# Designing a minibinder against a HEPN domain-containing protein

How does a binder cover a surface where greasy side chains lie among charged ones? Burying hydrocarbon is favorable, but taking water away from a charge is costly unless a polar partner replaces it. This largely helical site on a bacterial HEPN domain-containing protein poses that problem to a 66-residue minibinder, which meets it with four strands.

Target sequence: MKDYTRKLLDKAMDTIESAGILLDHGKTDAAAGRAYYALFYVAEALLNEKGFQYSKHGDVIGAYGREFSKTKLLDQRFHRWLISGFDTRQMGDYLVDTNIEAALVSSMILQAREFLEAAREYLNKQATSQ

Starting binder: MRRIVAIALIDKDGKLSAEFFEVEDDEEMERTIEDVAKAAGNKATIAYAFLYTIDEDGNFSQKRII

A model of the two together, with the target as the first chain:
Amino acid sequence: MKDYTRKLLDKAMDTIESAGILLDHGKTDAAAGRAYYALFYVAEALLNEKGFQYSKHGDVIGAYGREFSKTKLLDQRFHRWLISGFDTRQMGDYLVDTNIEAALVSSMILQAREFLEAAREYLNKQATSQ
Amino acid sequence: MRRIVAIALIDKDGKLSAEFFEVEDDEEMERTIEDVAKAAGNKATIAYAFLYTIDEDGNFSQKRII
């Protein structure tokens, strides 16, 4: 595993923990942002192991789909979670006197934990197979 | 190509929720939006909806539908 890939996975875990703290304090819009970035860092880590780096969120989401979801190397639900996470974190940008429901953000945090675990398992299997 | 319609719902208390559906084409997307609106009844309304598409080359795009 590349050093930068490990740093991205560690950052994803730290970001998941931050999202949980924000949610516990009723900061649901901020927690949604953190939960999305955790999903995003996991996708970046997986792509970095294949030698792909991108500067735009859409490029990361699209390339993840091409490299891991279309190929069925990882469960298709993780790609859906990247897309739904991207959408949910933007919800606060469109309505100023609302907040994102806590149950939705709680679900995102669980999704980010599951995606991180799956990515670590996938990358460990790749290392032992070669 | 992957197509995901994201439907943002707002209830009478101003709480935002979302529903996500993978759809094959615009007809399924429109039916899905109509079905969500009917199911919401008078308890919530659709605040907005986006279509997300990812093509075979990995190009990601976002289009506002509502």

All structures here are modeled, so every effect on binding is a prediction, not a measurement. Each candidate changes the parent, the best binder so far, and is compared with it.

## Aspartate in place of Glu56

The binder's loop residue Glu56 forms a salt bridge with target Lys70. How would aspartate change the interaction?

Prediction: It would strengthen it, and this candidate becomes the parent. Asp56 rests against Lys70 without the salt bridge, while binder Leu16 gains contact with target Ile100. These contacts do not clearly explain the improvement.

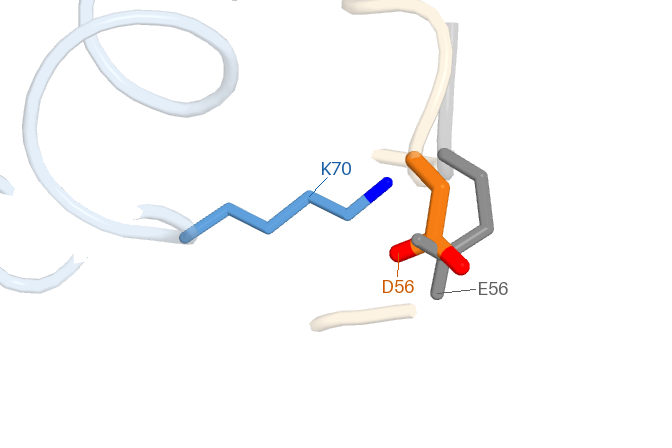
Aspartate in place of Glu56 beside target Lys70, with the old side chain gray, the new one orange and target residues blue. Only one of the repeated predictions is pictured each time, with dashes for its possible hydrogen bonds; the discussion ignores those that don't recur across predictions.

## Serine in place of Phe20, tyrosine in place of Gln62

Binder Phe20, on strand 2, lies against target Ser84 and Asp87, and Gln62, on strand 4, hydrogen-bonds to target Gln90. Is binding diminished with serine and tyrosine there?

Prediction: Yes, diminished, so the parent stays. Tyr62 keeps the hydrogen bond and adds contact with target Phe86, but Ser20 only grazes the target. Lost coverage at position 20 may be responsible, though neither change is tested alone.

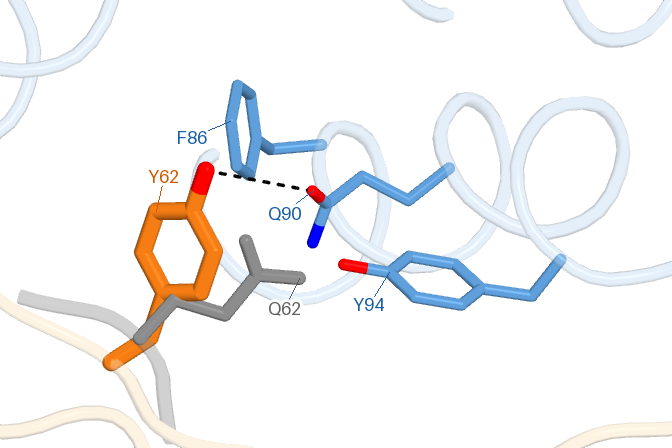
Tyrosine in place of Gln62, with target Phe86, Gln90 and Tyr94.

## Glutamine in place of Asp57, proline in place of Gly58

The backbone of binder Asp57 hydrogen-bonds to target Arg66, and binder Gly58, on strand 4, skims the same target helix. Would glutamine and proline here mature affinity?

Prediction: No, they erode it severely and are dropped. No reliable bound arrangement emerges. Proline restricts the backbone and lacks an amide hydrogen, so it may distort the passage from loop to strand.

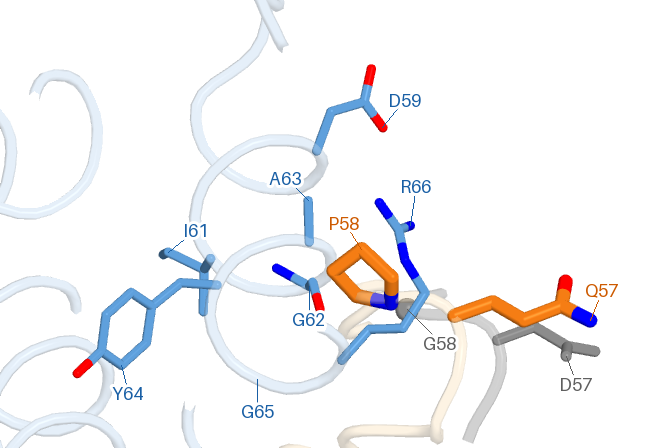
Glutamine in place of Asp57 and proline in place of Gly58, laid onto the parent's pose near target Gly62, Ala63 and Arg66.

## Valine in place of Arg2

On binder strand 1, Arg2 hydrogen-bonds to target Gln76 and His79 but sits near the positive target Arg80. Is valine here affinity-enhancing, affinity-reducing or neutral?

Prediction: Affinity-enhancing, and the change is carried forward. Val2 loses those bonds and only brushes target His79 and Ile83. Relief from charge repulsion plausibly outweighs the loss.

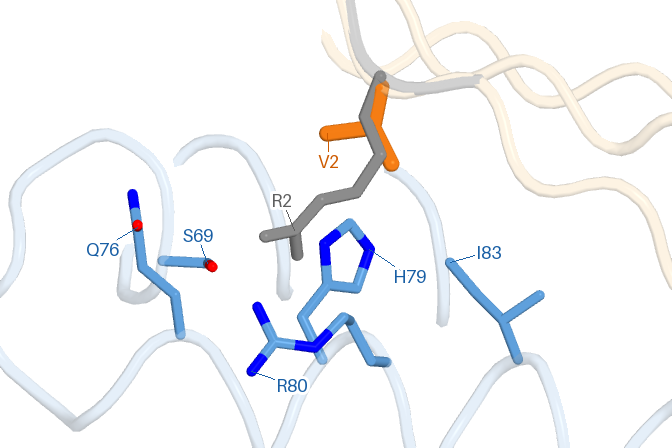
Valine in place of Arg2, with target Gln76, His79, Arg80 and Ile83.

## Valine in place of Ile54

Binder Ile54, on strand 3, contacts target His79 and Ile83. How would valine, one carbon smaller, alter the interaction?

Prediction: It would strengthen it, giving a new parent. Val54 keeps target His79 and exchanges Ile83 for Gly62. The smaller branched side chain may let the strand settle more comfortably against the helices.

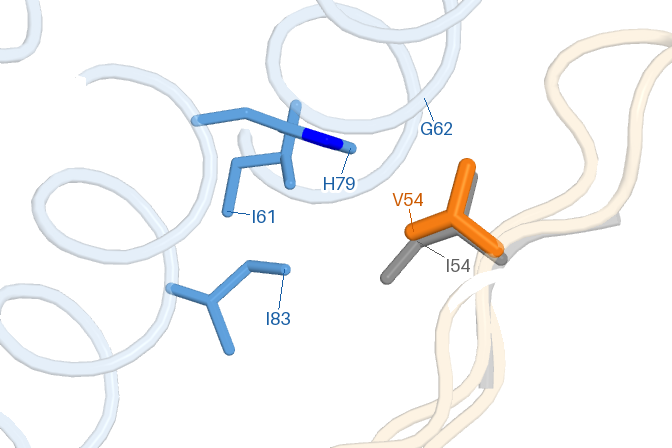
Valine in place of Ile54, with target Gly62, His79 and Ile83.

## Glutamine in place of Asp57

Binder Asp57 holds target Arg66 through a backbone hydrogen bond. Is binding diminished by glutamine alone?

Prediction: No, it is about the same, and the parent stays. Gln57 retains the bond, which needs no particular side chain. This points to proline as the likely problem in the earlier pair.

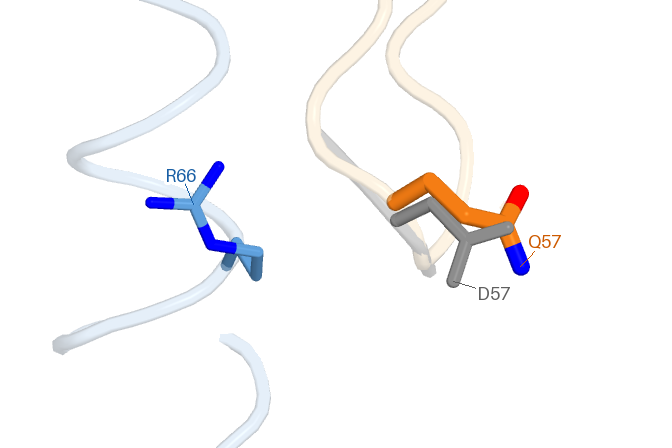
Glutamine in place of Asp57, beside target Arg66.

## Leucine in place of Phe50, alanine in place of Asp57

Binder Phe50, on strand 3, leans on target Tyr94, while the binder backbone at Asp57 bonds to target Arg66. Would leucine and alanine count as affinity-maturing changes?

Prediction: No, affinity stays flat, and neither is kept. Ala57 preserves the backbone bond. Leu50 leaves Tyr94 and scarcely reaches target Asp87, and contacts elsewhere with target Leu95 and Ile100 disappear. Those contacts seem to contribute little here.

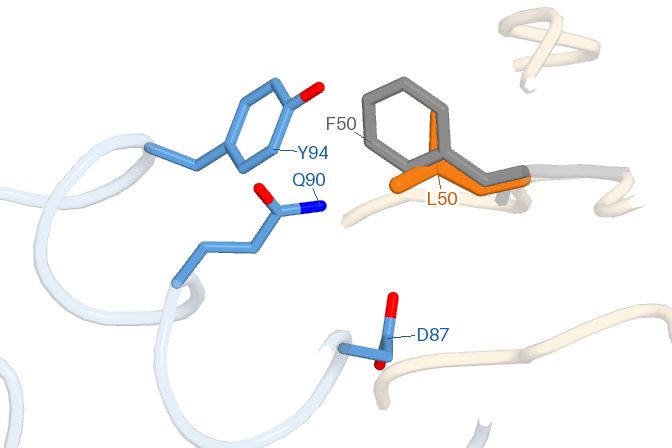
Leucine in place of Phe50, with target Asp87, Gln90 and Tyr94.

## Threonine in place of Ile10

Binder Ile10, on strand 1, makes only glancing contact with target Thr98. Does threonine enhance affinity, reduce it or prove neutral?

Prediction: Neutral, so isoleucine remains. Thr10 has no persistent target contact, and there is probably little to lose at this marginal position.

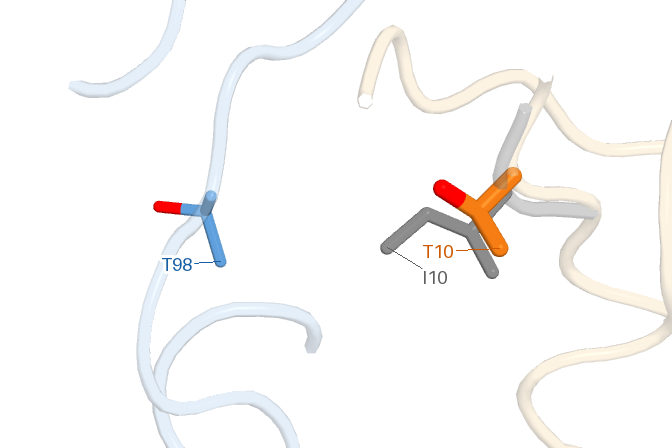
Threonine in place of Ile10, near target Thr98.

## Histidine in place of Phe60

Binder Phe60, on strand 4, nestles against target Gly58, Ile61 and Phe86. What would histidine do to the interaction?

Prediction: It would weaken it greatly, and phenylalanine stays. The candidate cannot be placed on the target with confidence. A smaller, polar ring probably fills this nonpolar patch poorly and pays a price for burying its nitrogens.

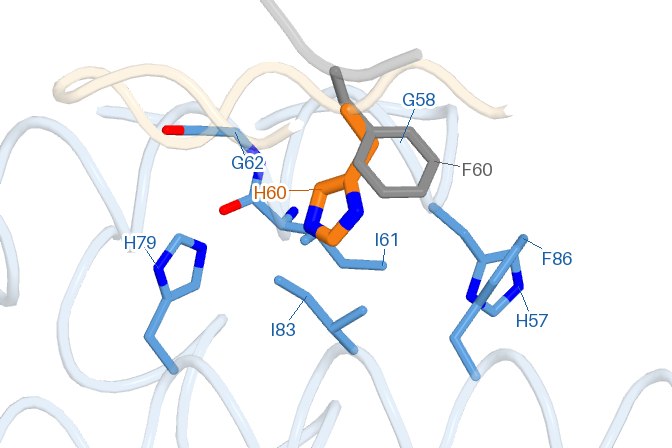
Histidine in place of Phe60, laid onto the parent's pose near target Gly58, Ile61 and Phe86.

## Histidine in place of Ser17

Binder Ser17, on strand 2, touches Glu101 in a target loop. Is binding diminished in the histidine candidate?

Prediction: No, it is essentially unchanged, and the parent is retained. His17 touches the same glutamate without a new bond, so the ring apparently adds little.

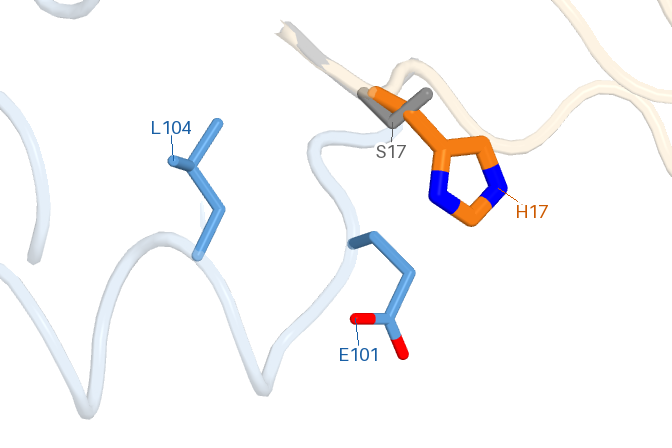
Histidine in place of Ser17, with target Glu101 and Leu104.

## Glutamine in place of Tyr52, tyrosine in place of Phe60

Binder Tyr52, on strand 3, covers target Ile83, Phe86 and Asp87 and hydrogen-bonds to that aspartate. Binder Phe60 meets target Gly58, Ile61 and Phe86. Would glutamine and tyrosine, respectively, mature affinity?

Prediction: No, they erode it sharply and are discarded. The modeled complex has no dependable arrangement. Glutamine removes a broad ring, and tyrosine brings a hydroxyl to a nonpolar patch; either or both could be responsible.

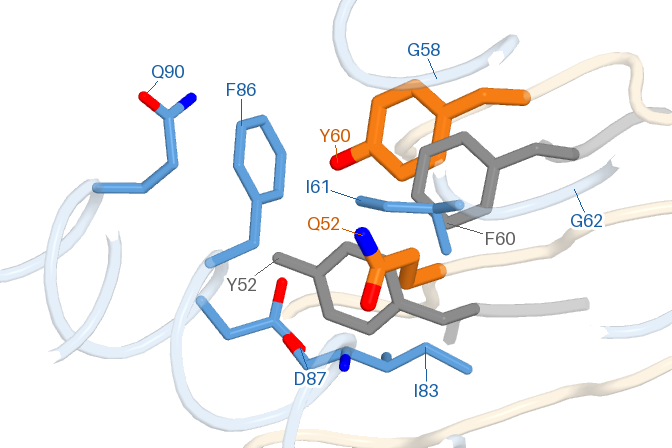
Glutamine in place of Tyr52 and tyrosine in place of Phe60, with target Ile61, Ile83, Phe86 and Asp87.

## Phenylalanine in place of Gly58

Binder Gly58 lightly touches target Gly62, Ala63 and Arg66. Is a bulky phenylalanine here affinity-enhancing, affinity-reducing or neutral?

Prediction: Neutral, and glycine is kept. The ring lies across target Gly62, Gly65, Arg66 and Lys70, but binder Val54, Asp56 and Asp57 each lose a contact, including the backbone bond to Arg66. Gains and losses may cancel.

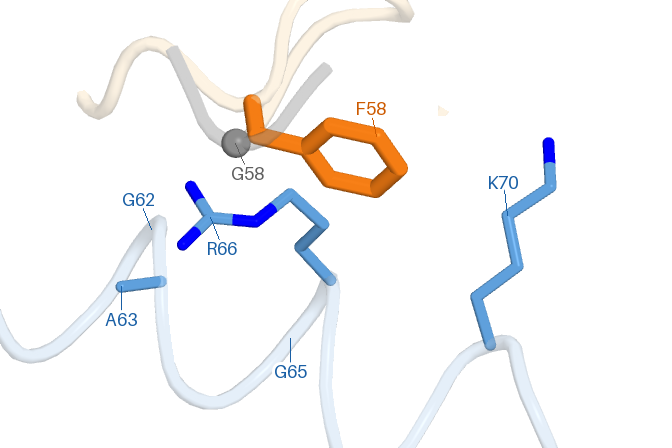
Phenylalanine in place of binder Gly58, with target Gly62, Gly65, Arg66 and Lys70.

## Methionine in place of Tyr48, tryptophan in place of Tyr52

Along binder strand 3, Tyr48 contacts target Met91, Tyr94 and Leu95, while Tyr52 sits on target Ile83 and Phe86 and bonds to Asp87. How would methionine and tryptophan change the interaction?

Prediction: They would weaken it greatly, so the parent stands. No trustworthy pose is available to inspect. Tryptophan may be too large or may misplace its hydrogen-bond donor, although methionine could also contribute.

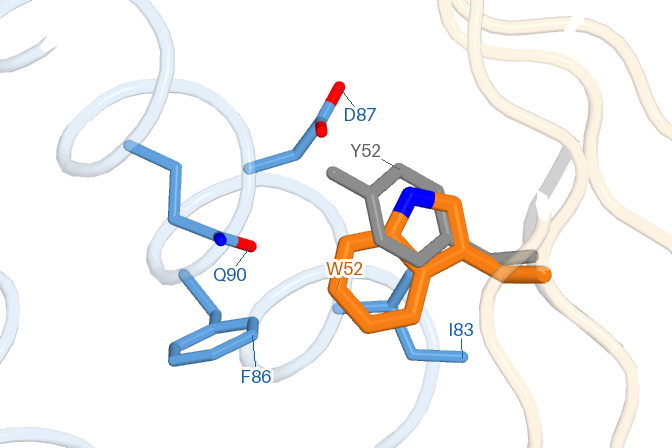
Tryptophan in place of Tyr52, with target Ile83, Phe86, Asp87 and Gln90.

## Histidine in place of Phe20, arginine in place of Tyr48

Binder Phe20 covers target Ser84 and Asp87, and binder Tyr48 rests on target Met91, Tyr94 and Leu95. Is binding diminished when they become histidine and arginine?

Prediction: No, it is enhanced, and both changes enter the parent. His20 keeps the old contacts and adds a hydrogen bond to Asp87. Arg48 gives up Tyr94 and Leu95, retains Met91 and forms a salt bridge with Asp87. Binder Ala8 also reaches Met91. Supplying the covered carboxylate with polar partners probably helps, but the credit belongs to the pair.

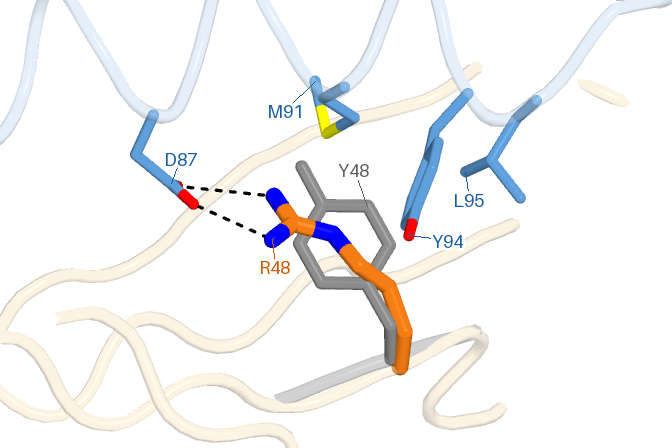
Arginine in place of Tyr48, with target Asp87, Met91, Tyr94 and Leu95.

## Arginine in place of Lys15

Binder Lys15, on strand 2, just brushes target Asn99 and Glu101. Would arginine be an affinity-maturing change?

Prediction: No, affinity stays level, and lysine remains. Arg15 only grazes Asn99 and forms no salt bridge with Glu101, so exchanging these positive side chains seems to matter little.

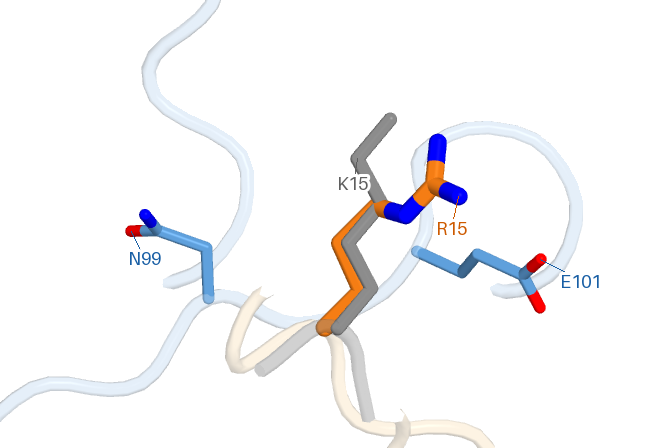
Arginine in place of Lys15, near target Asn99 and Glu101.

## Asparagine in place of Tyr52

Binder Tyr52 spans target Ile83 and Phe86 while hydrogen-bonding to target Asp87. Should asparagine be classed as affinity-enhancing, affinity-reducing or neutral?

Prediction: Strongly affinity-reducing, so tyrosine stays. Asn52 still touches Ile83 and bonds to Asp87, but no longer packs against Phe86 or Asp87. Binder Leu16, Ala18 and His20 each lose a contact, though others appear elsewhere. This single change suggests that a hydrogen bond is insufficient without the ring's fit.

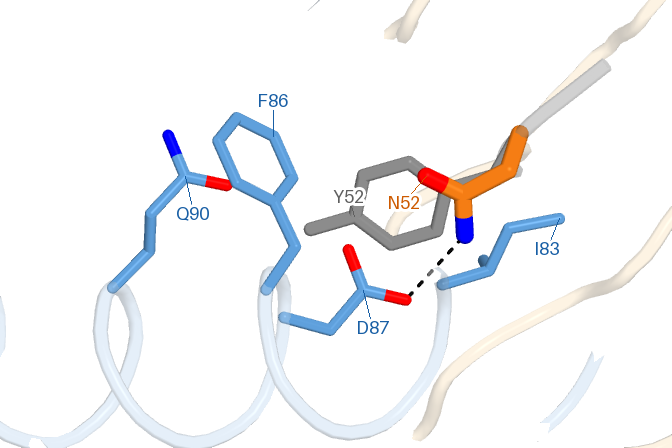
Asparagine in place of Tyr52, with target Ile83, Phe86, Asp87 and Gln90.

## Tryptophan in place of Glu22, phenylalanine in place of Gln62

Binder Glu22, on strand 2, forms a salt bridge with target Arg80, and binder Gln62 hydrogen-bonds to target Gln90. How would tryptophan and phenylalanine affect the interaction?

Prediction: They would weaken it, and neither is adopted. Trp22 lies against Arg80, and Phe62 against target Phe86 and Gln90, but both polar bonds vanish. Binder Arg48 and Val54 also lose some packing. The rings apparently fail to repay these losses, though their separate effects are unknown.

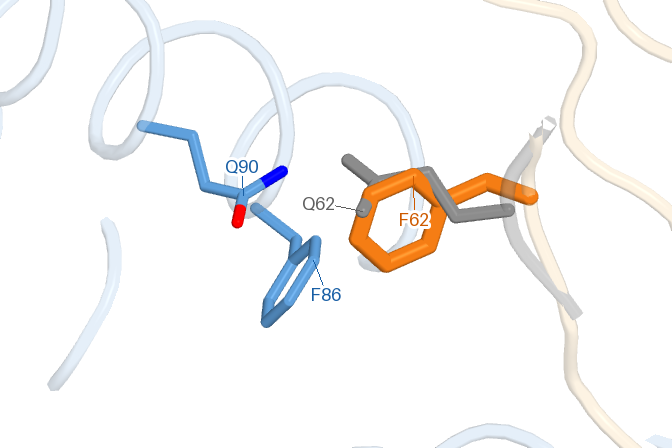
Phenylalanine in place of Gln62, with target Phe86 and Gln90.

## What does this target want from a binder?

The best design has valine in place of Arg2 and of Ile54, histidine in place of Phe20, arginine in place of Tyr48 and aspartate in place of Glu56. It is predicted to bind far better than the start, with a confidently modeled interface.

Final binder: MVRIVAIALIDKDGKLSAEHFEVEDDEEMERTIEDVAKAAGNKATIARAFLYTVDDDGNFSQKRII

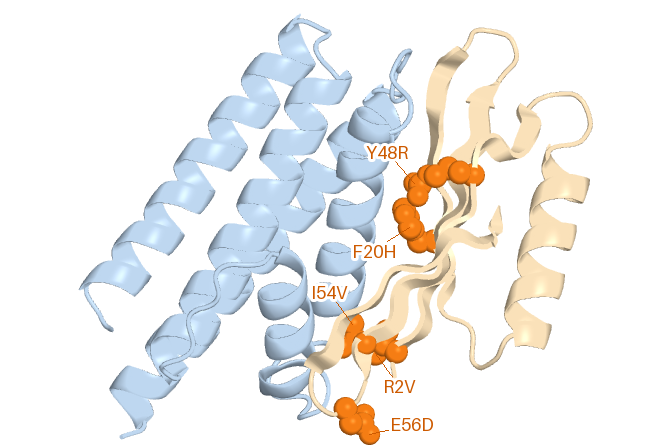
The whole final complex, with the target pale blue, the binder pale orange and side chains that differ from the start as orange spheres.

The predictions favor two aromatic anchors on the binder: Phe60 against target Gly58, Ile61 and Phe86, and Tyr52 across target Ile83 and Phe86 with a hydrogen bond to Asp87. They also favor further polar partners for that aspartate, supplied together by binder His20 and Arg48.

Around this center, they favor a small uncharged side chain at binder position 2, valine at 54 and aspartate at 56. The best design retains the bonds from binder Glu22 and Gln62 to target Arg80 and Gln90. Binder Leu16 holds the target loop through packing and backbone bonds, though no candidate changes it. Positions 10, 15, 17, 50 and 57 tolerate the changes tried without predicted gain.

The predictions argue against altering either anchor, placing a positive charge near target Arg80 and, less certainly, putting proline at binder position 58, shrinking position 20 to serine or trading polar bonds for aromatic bulk.